Editing an antibody Fv against a bacterial DUF2190 protein

The target was a bacterial DUF2190 domain-containing protein, possibly just one domain of it.

Target sequence: MQPLNKNYVAEDATAQYLIAKAGTTNEKTLKSDAAAVNQLGVICQPGTVAIGDRTDITILGEAEVLCAGNIDAGKSFTSDGAGKAVAANAGERATGIVLEAGAATRIVRCLVIPHTA

Starting Fv, numbered sequentially along each chain: VH: EVQLVESGGALVQPGRSLRLSCAASGFTFSKYYMHWVRQAPGKGLEWVSGIETHGGPTGYADSVKGRFTISRDNAKNSLYLQVNSLRAEDTALYYCVKQSDTFTEEIVGLFYFDYWGQGTLVTVSS VL: DIVMTQFPLSLPVTPGEPASISCRSSQSLLSDLGQSLLDWYLQKPGQSPQLLIYLVSYRASGVPDRFSGSGSGTDFTLKISRVEAEDVGVYYCMQFLEPPTFGQGTRLEIK

The predicted pose of the binder on its target:
């Protein structure tokens, strides 16, 4: 299944594998902060993204996300304060589910499927 | 200008506790991982603990697990280390350390310590 | 834990001559991004450590180009092409693939 990717204008600097949240308008995005209620998905644009540049974000489907800590395979993930994936606590906005075990510095396969954990 | 100023180090007896503090300025504290690194007199560097941006510990060195607790207060731009059940081998200069951003213009996945404080000395002696 | 081993531990150098410091890790430091998570720090006498090299070979801001890093996997080298008096201190390698660990340090001294 092909992921659903959408193109946004970055309002701050970000990079591939980081979690994005909604920006000030429908066409804009910001790097996510901790458990943001407006998480959109995961940056899939290769490399880094400067302020004002366009970037592709996976908003539904398979992606790869940079982890900041341990996340058991099959568990919901949310953003830390720097846009990296951490295990979601119950009631937190989650960007998706990791498909393999996550750990700090690891990039893991995930399913982007926004939900409340 | 990034500044990290540690405090709370003291001379204490074994089994006692201290709370170390680090006041941060010159950067957006809440966006960065923070760490404690220690250096025993005349010895090398030892990572002690780290904390992610919203207050979850990233881990502890085996030598301090169960005795030390890292925390932060983003409203006060402050990093803390509660050091309990102190032992002679905990005698060291304790550095507050800022981790880098995750990426630069050219590179994704950066992990290094870009700024270090002056340290606060903990001496554990009977 | 990943063990970092430095050699030599003491390095007396004549001013103007090159110096080389080796760092070996107990396992590969290669990340999922294809880069080794190995950094070098310098602690000058009486000072706090400062970043010198990150990601094996990238110089930190303000670091002279006489410093260079190389290596991959488990074996890494820091080179100083022409040692100056201000280079005196203890050099540490550090891995960041897992919870950070440092090498024992290499004390560089001028003869």
């Amino acid at each position: 299944m092909q992921p659903l990717n959408k193109n946004y204008v970055a309002e701050d600097a970000t990079a591939q594998y980081l979690i994005a949240k909604a920006g000030t308008t429908n066409e804009k995005t910001l790097k996510s902060d901790a458990a943001a209620v407006n998480q959109l998905g995961v940056i899939c644009q290769p490399g880094t993204v400067a302020i004002g540049d366009r970037t592709d974000i996976t908003i539904l489907g398979e992606a790869e996300v940079l982890c900041a800590g341990n996340i058991d395979a099959g568990k919901s993930f949310t953003s830390d304060g720097a846009g990296k994936a951490v295990a979601a606590n119950a009631g937190e906005r989650a960007t998706g589910i990791v498909l393999e075990a996550g750990a700090a510095t690891r990039i893991v396969r995930c399913l982007v499927i926004p939900h409340t954990a | 200008e990034v500044q990290l100023v540690e405090s709370g180090g003291a001379l204490v007896q074994p089994g006692r506790s201290l709370r170390l503090s680090c006041a941060a300025s010159g950067f957006t504290f809440s966006k960065y991982y923070m760490h404690w690194v220690r250096q025993a007199p005349g010895k090398g560097l030892e990572w002690v603990s780290g904390i992610e941006t919203h207050g979850g510990p990233t881990g502890y060195a085996d030598s301090v697990k169960g005795r030390f607790t890292i925390s932060r207060d983003n409203a006060k731009n402050s990093l803390y280390l509660q050091v309990n059940s102190l032992r002679a081998e905990d005698t060291a200069l304790y550095y507050c350390v800022k981790q880098s951003d995750t990426f630069t213009e050219e590179i994704v996945g950066l992990f290094y310590f870009d700024y270090w404080g002056q340290g606060t000395l903990v001496t554990v002696s009977s | 834990d990943i063990v970092m081993t430095q050699f030599p531990l003491s390095l007396p150098v004549t001013p103007g001559e090159p110096a080389s410091i080796s760092c070996r890790s107990s396992q590969s430091l290669l990340s999922d991004l294809g880069q080794s998570l190995l950094d070098w720090y310098l602690q000058k006498p009486g000072q706090s450590p400062q970043l010198l090299i990150y990601l094996v070979s990238y110089r930190a801001s303000g670091v002279p180009d006489r410093f260079s890093g190389s290596g991959s996997g488990t074996d890494f080298t820091l080179k100083i092409s022409r040692v100056e008096a201000e280079d005196v201190g203890v050099y540490y390698c550090m891995q960041f693939l897992e919870p950070p660990t440092f090498g024992q340090g290499t004390r560089l001294e001028i003869k």

All structures and binding effects described here came from computation rather than measurement.

The first variant was VH Asp101Tyr, in CDR-H3, where the aspartate only grazed target Lys31. It was predicted to bind far more weakly than the starting design, which remained the parent. No reliable pose emerged, so we can only guess that the lost charge or added bulk suited these surroundings poorly.

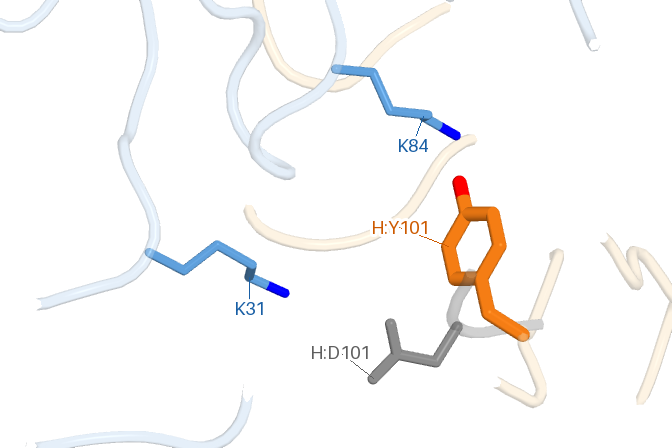
VH Asp101Tyr laid onto the parent's pose, with the old side chain gray, the new one orange, and target Lys31 and Lys84 blue. Here and below, any dashes link polar atoms that lie close in one sampled model; the text goes by what most predictions agree on, which may be fewer bonds.

Next came VH Tyr33Arg, in CDR-H1. The tyrosine lay against target Ala68, Asp80 and Lys84 and hydrogen-bonded to that aspartate. Predicted affinity was much lower, and the complex could not be modelled with confidence. Arginine may seem a natural partner for aspartate, but it probably could not reproduce the ring's fit.

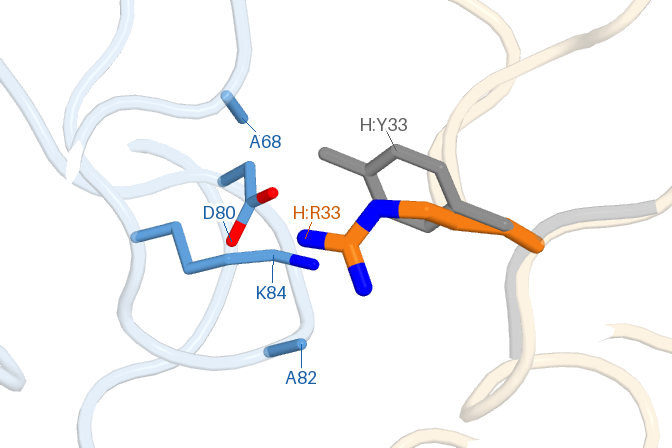
VH Tyr33Arg on the parent's pose, with target Ala68, Asp80 and Lys84.

VH Val108Gly removed a CDR-H3 side chain that rested on target Ala15 and Gly47. This variant underperformed badly in silico and had no dependable pose. Glycine likely gave up the nonpolar contact and loosened the loop.

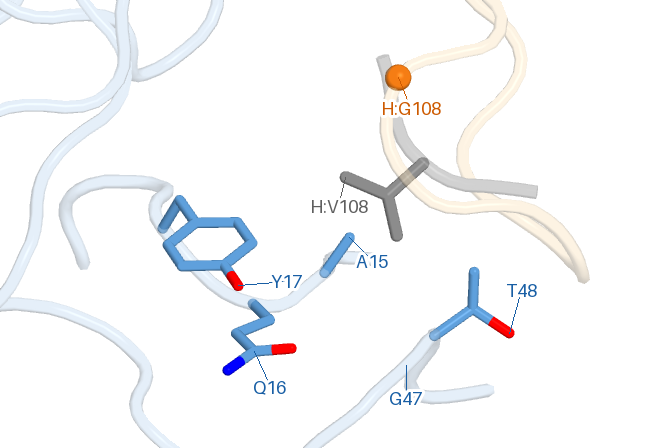
VH Val108Gly on the parent's pose, with target Ala15 and Gly47.

In CDR-H2, VH His54Arg replaced a histidine touching target Ala34, Asp80 and Val86. The edit was predicted to improve binding, and this variant became the parent. The arginine formed a salt bridge with target Glu92 and a hydrogen bond to the backbone of target Ala87, suggesting that reach and positive charge paid off. Elsewhere, VH Lys31 gained a salt bridge to target Asp33, while VH Asp101 came near the like-charged target Asp80.

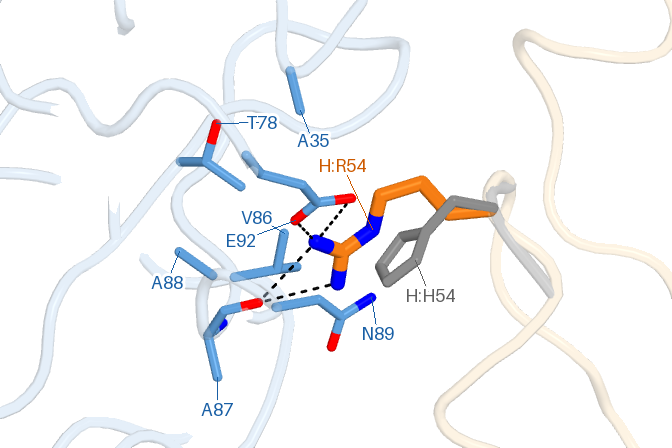
VH His54Arg, with the old binder laid onto the new pose, near target Val86, Ala87 and Glu92.

Then came VH Gly56His + VH Phe103Leu. The CDR-H2 glycine had no steady contact, and the CDR-H3 phenylalanine leaned on target Ala13 and Thr14. Predicted affinity was higher, and both edits were carried forward. The histidine hydrogen-bonded to target Asn89, while the leucine kept the ring's partners and added target Lys31. Either edit could have supplied the gain.

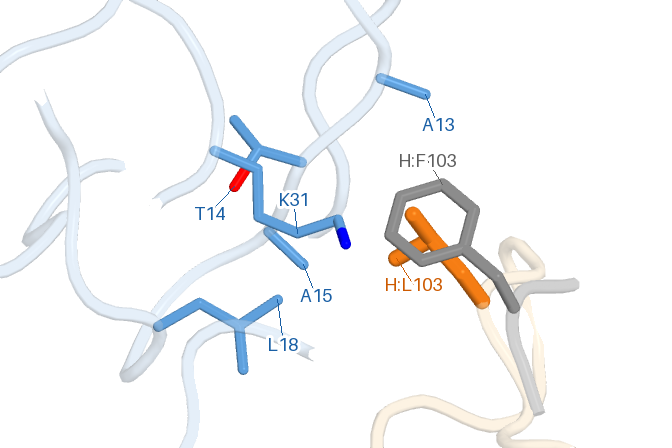
VH Phe103Leu with target Ala13, Thr14 and Lys31.

VH Asp101Tyr was tried again on this parent, where the aspartate touched target Ala82, sat near target Asp80 and formed a salt bridge with target Lys84. The edit was predicted to impair binding severely. Tyrosine lay against target Ala82 and Lys84, but the salt bridge disappeared, as did the backbone hydrogen bond from VH Gly109 to that lysine. In this setting, packing apparently did not repay those losses.

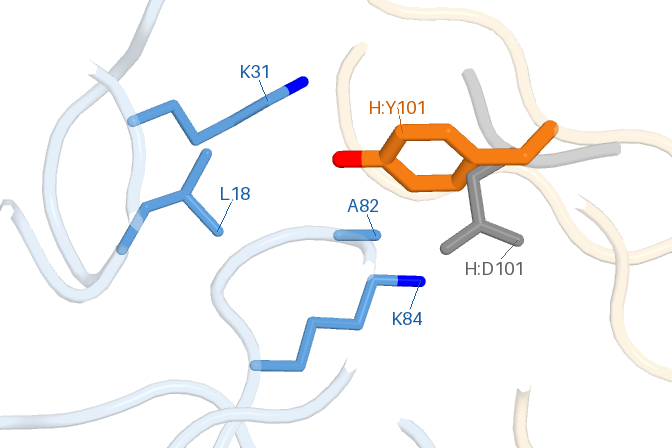
VH Asp101Tyr with target Ala82 and Lys84.

VH Thr58Leu changed a CDR-H2 residue with no lasting target contact. The variant fell far short of the parent in silico. Leucine merely brushed target Ala68, Gly69 and Asn70, and the salt bridge between VH Lys31 and target Asp33 was lost. The larger side chain may have shifted the fit while adding little of its own.

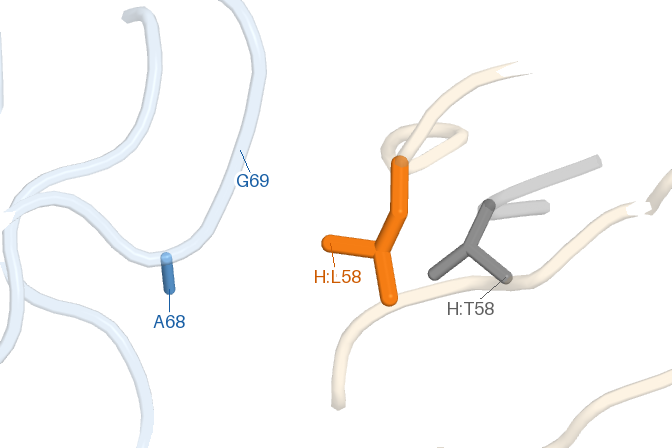
VH Thr58Leu with target Ala68 and Gly69.

In CDR-H3, VH Thr104Ile replaced a threonine that just reached target Thr48. Predicted affinity dropped sharply. Isoleucine found no steady partner, and VH Leu103 lost touch with target Lys31. Other contacts came and went, without clearly explaining so large a drop.

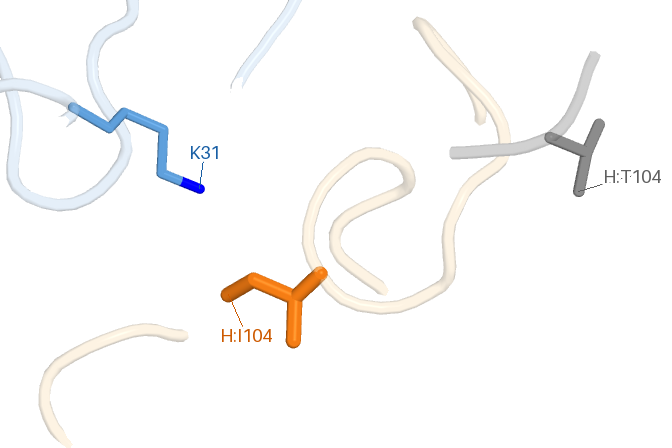
VH Thr104Ile, with the old binder laid onto the new pose, near target Lys31.

VH Leu110Asp + VL Asp32Ala involved both chains. The CDR-H3 leucine rested on target Thr105, and the CDR-L1 aspartate made a salt bridge with target Arg106. This variant was predicted to bind much more weakly and could not be placed reliably. Putting charge into a packing contact and removing an ion pair were both plausible costs.

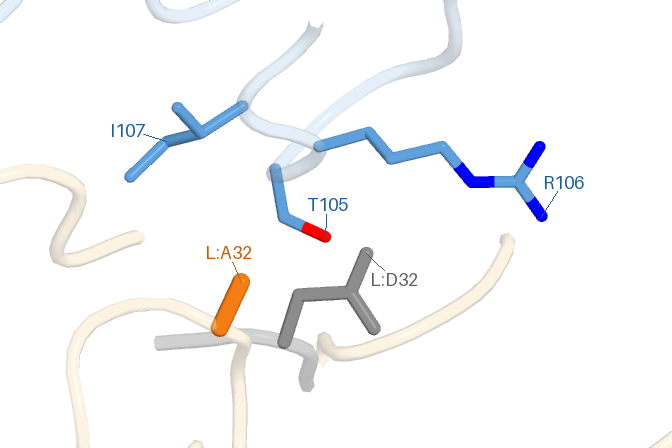
VL Asp32Ala with target Thr105, Arg106 and Ile107.

The next variant combined VH Tyr33His + VH Glu52Asp + VH Asp101Tyr. VH Tyr33 touched and hydrogen-bonded to target Asp80, VH Glu52 in CDR-H2 had no steady partner, and VH Asp101 still paired with target Lys84, close to target Asp80 and Ala82. The combination greatly outperformed the parent in silico and replaced it.

The histidine kept the hydrogen bond and added target Ala68, the shorter acid met target Val86, and the new tyrosine lay on target Ala82. VH Arg54 also resettled against target Ala35 and Thr78. So an edit that had twice been harmful alone belonged to a favorable set. Perhaps the smaller side chains at VH 33 and 52 allowed a fit that accommodated the tyrosine, with the repulsion at target Asp80 gone, but no edit can be credited separately.

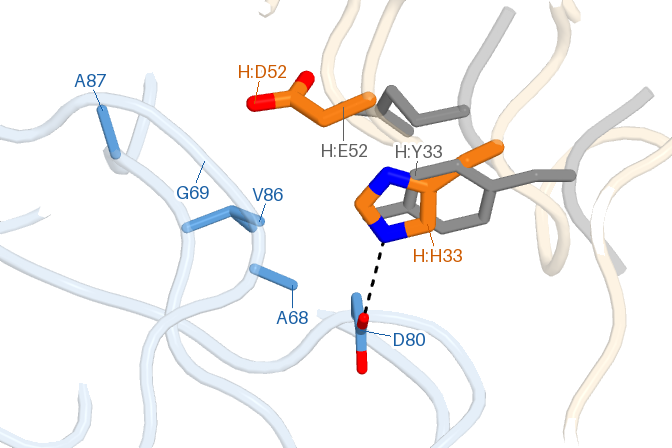
VH Tyr33His + VH Glu52Asp with target Ala68, Asp80 and Val86.

VH Arg54Tyr + VH His56Tyr returned to CDR-H2. The arginine contacted target Ala35, Thr78, Val86 and Asn89 and paired with target Glu92, while the histidine hydrogen-bonded to target Asn89 and the target Ala87 backbone. Predicted affinity was far lower, with no trustworthy pose. The bulky, neutral rings could not keep the salt bridge and probably disturbed the hydrogen bonds too.

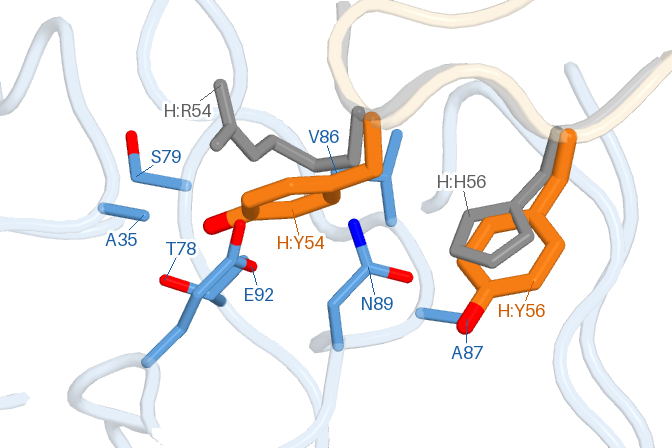
VH Arg54Tyr + VH His56Tyr on the parent's pose, with target Ala87, Asn89 and Glu92.

In VH Thr53Glu + VH Glu105Asp, the original CDR-H2 threonine sat against target Asp80, and the CDR-H3 glutamate hydrogen-bonded through its backbone to target Thr48. The pair was predicted to impair binding greatly. VH Asp105 kept that backbone bond. VH Glu53 gained a hydrogen bond to the backbone of target Gly81 but brought negative charge beside target Asp80, making repulsion the likelier explanation, though the edits were not separated.

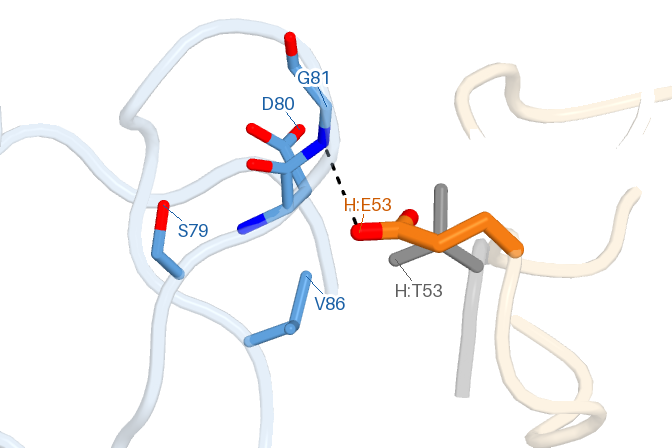
VH Thr53Glu with target Asp80 and Gly81.

VH Arg54Lys + VH Val108Ile exchanged the arginine paired with target Glu92 and the valine resting on target Ala15. Predicted affinity was essentially unchanged, and the parent stayed. Lysine preserved the salt bridge, while isoleucine kept target Ala15 and reached target Thr48. Retaining the charge at one site and the nonpolar branch at the other seemed to be enough.

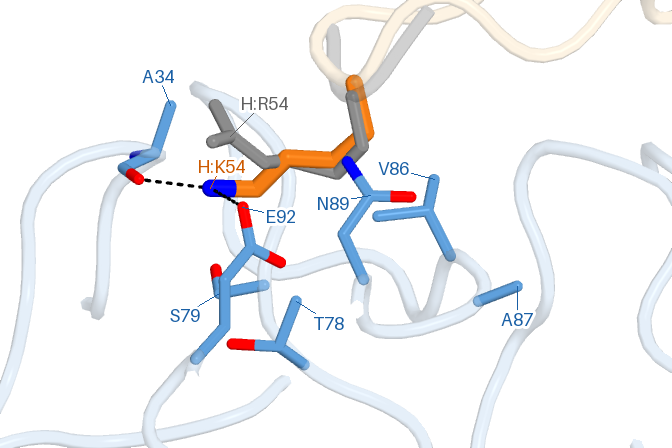
VH Arg54Lys with target Ala34, Thr78, Asn89 and Glu92.

VH His33Trp + VH Leu103Phe altered the histidine against target Ala68 and Asp80 and the leucine against target Ala13 and Thr14. The variant underperformed heavily in silico and yielded no credible pose. Earlier parents had accommodated VH Phe103, so suspicion fell mainly on the tryptophan, which may have been too large.

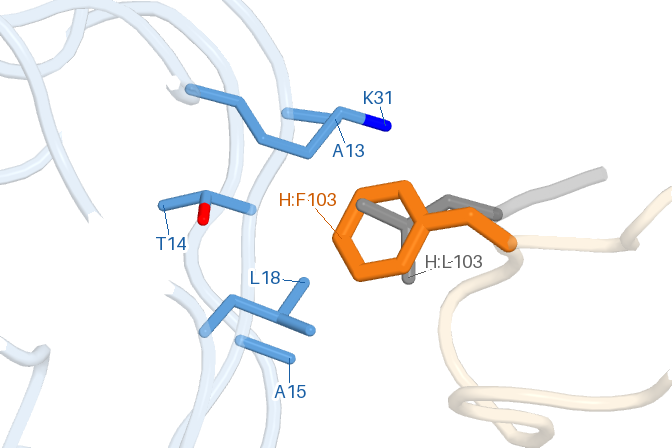
VH Leu103Phe with target Ala13 and Thr14.

Next was VH Thr53Tyr + VH Ile107Thr + VH Gly109Asp. The original threonine touched target Asp80; in CDR-H3, the isoleucine had no steady contact and the glycine's backbone hydrogen-bonded to target Lys84. This variant was predicted to bind far more weakly. Its pose was uncertain, so crowding at VH 53 or strain from replacing the glycine remained conjecture.

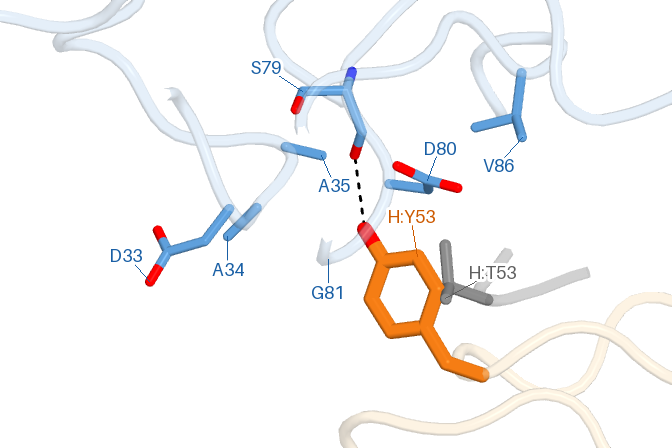
VH Thr53Tyr with target Asp80, Gly81 and Val86.

VH Pro57Tyr + VH Leu103Met + VL Leu97Ile changed a CDR-H2 proline skimming target Asn70, the leucine on target Ala13 and Thr14, and a CDR-L3 leucine whose backbone hydrogen-bonded to target Thr105. Predicted affinity was much lower. Losing the proline might have reshaped its loop, but without a reliable pose the cause stayed unresolved.

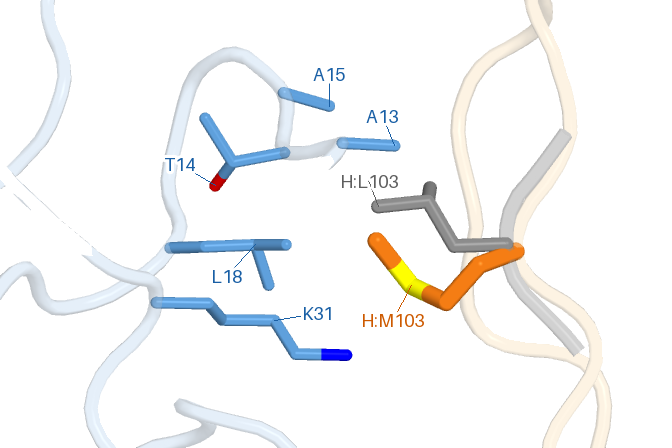
VH Leu103Met with target Ala13, Thr14 and Lys31.

The best design overall therefore carried VH Tyr33His + VH Glu52Asp + VH His54Arg + VH Gly56His + VH Asp101Tyr + VH Phe103Leu, with VL unchanged. It was predicted to bind far more tightly than the start, and its interface was modelled with confidence.

Final sequence: VH: EVQLVESGGALVQPGRSLRLSCAASGFTFSKYHMHWVRQAPGKGLEWVSGIDTRGHPTGYADSVKGRFTISRDNAKNSLYLQVNSLRAEDTALYYCVKQSYTLTEEIVGLFYFDYWGQGTLVTVSS VL: DIVMTQFPLSLPVTPGEPASISCRSSQSLLSDLGQSLLDWYLQKPGQSPQLLIYLVSYRASGVPDRFSGSGSGTDFTLKISRVEAEDVGVYYCMQFLEPPTFGQGTRLEIK

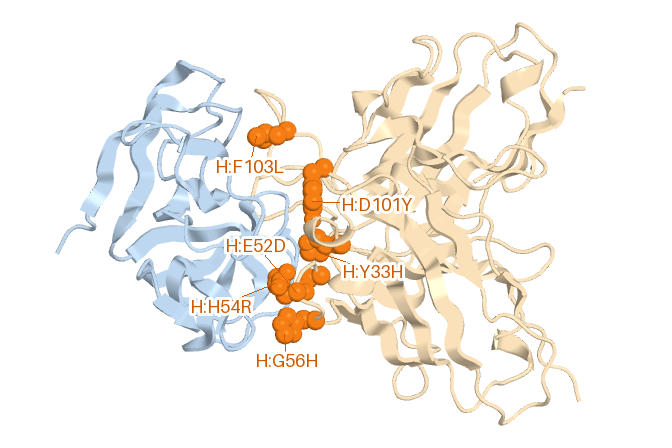
The final complex, with the target pale blue, the binder pale orange and the side chains that differ from the start as orange spheres.

So what did this target want from a binder? In CDR-H2, the predictions favored a long, positive side chain at VH 54 facing target Glu92, with histidine at VH 56 bonding to target Ala87 and Asn89. Around target Asp80, they favored a modest, hydrogen-bonding ring at VH 33 and the small, neutral threonine at VH 53. Tyrosine at VH 101 was favored only in the company of VH His33 and VH Asp52. The target patch from Ala13 to Ala15 suited branched, nonpolar side chains at VH 103 and 108.

The best model also kept salt bridges from VH Lys31 to target Asp33 and from VL Asp32 to target Arg106, nonpolar contact from VL Leu33 and VL Leu37, and backbone hydrogen bonds that included VH Gly109 to target Lys84. The predictions argued against arginine at VH 33, glycine at VH 108, and larger nonpolar residues at the marginal VH 58 and 104. Less certainly, because those edits came in groups, they also disfavored tryptophan at VH 33, tyrosines at VH 54 and 56, and negative charge or bulk at VH 53, beside target Asp80.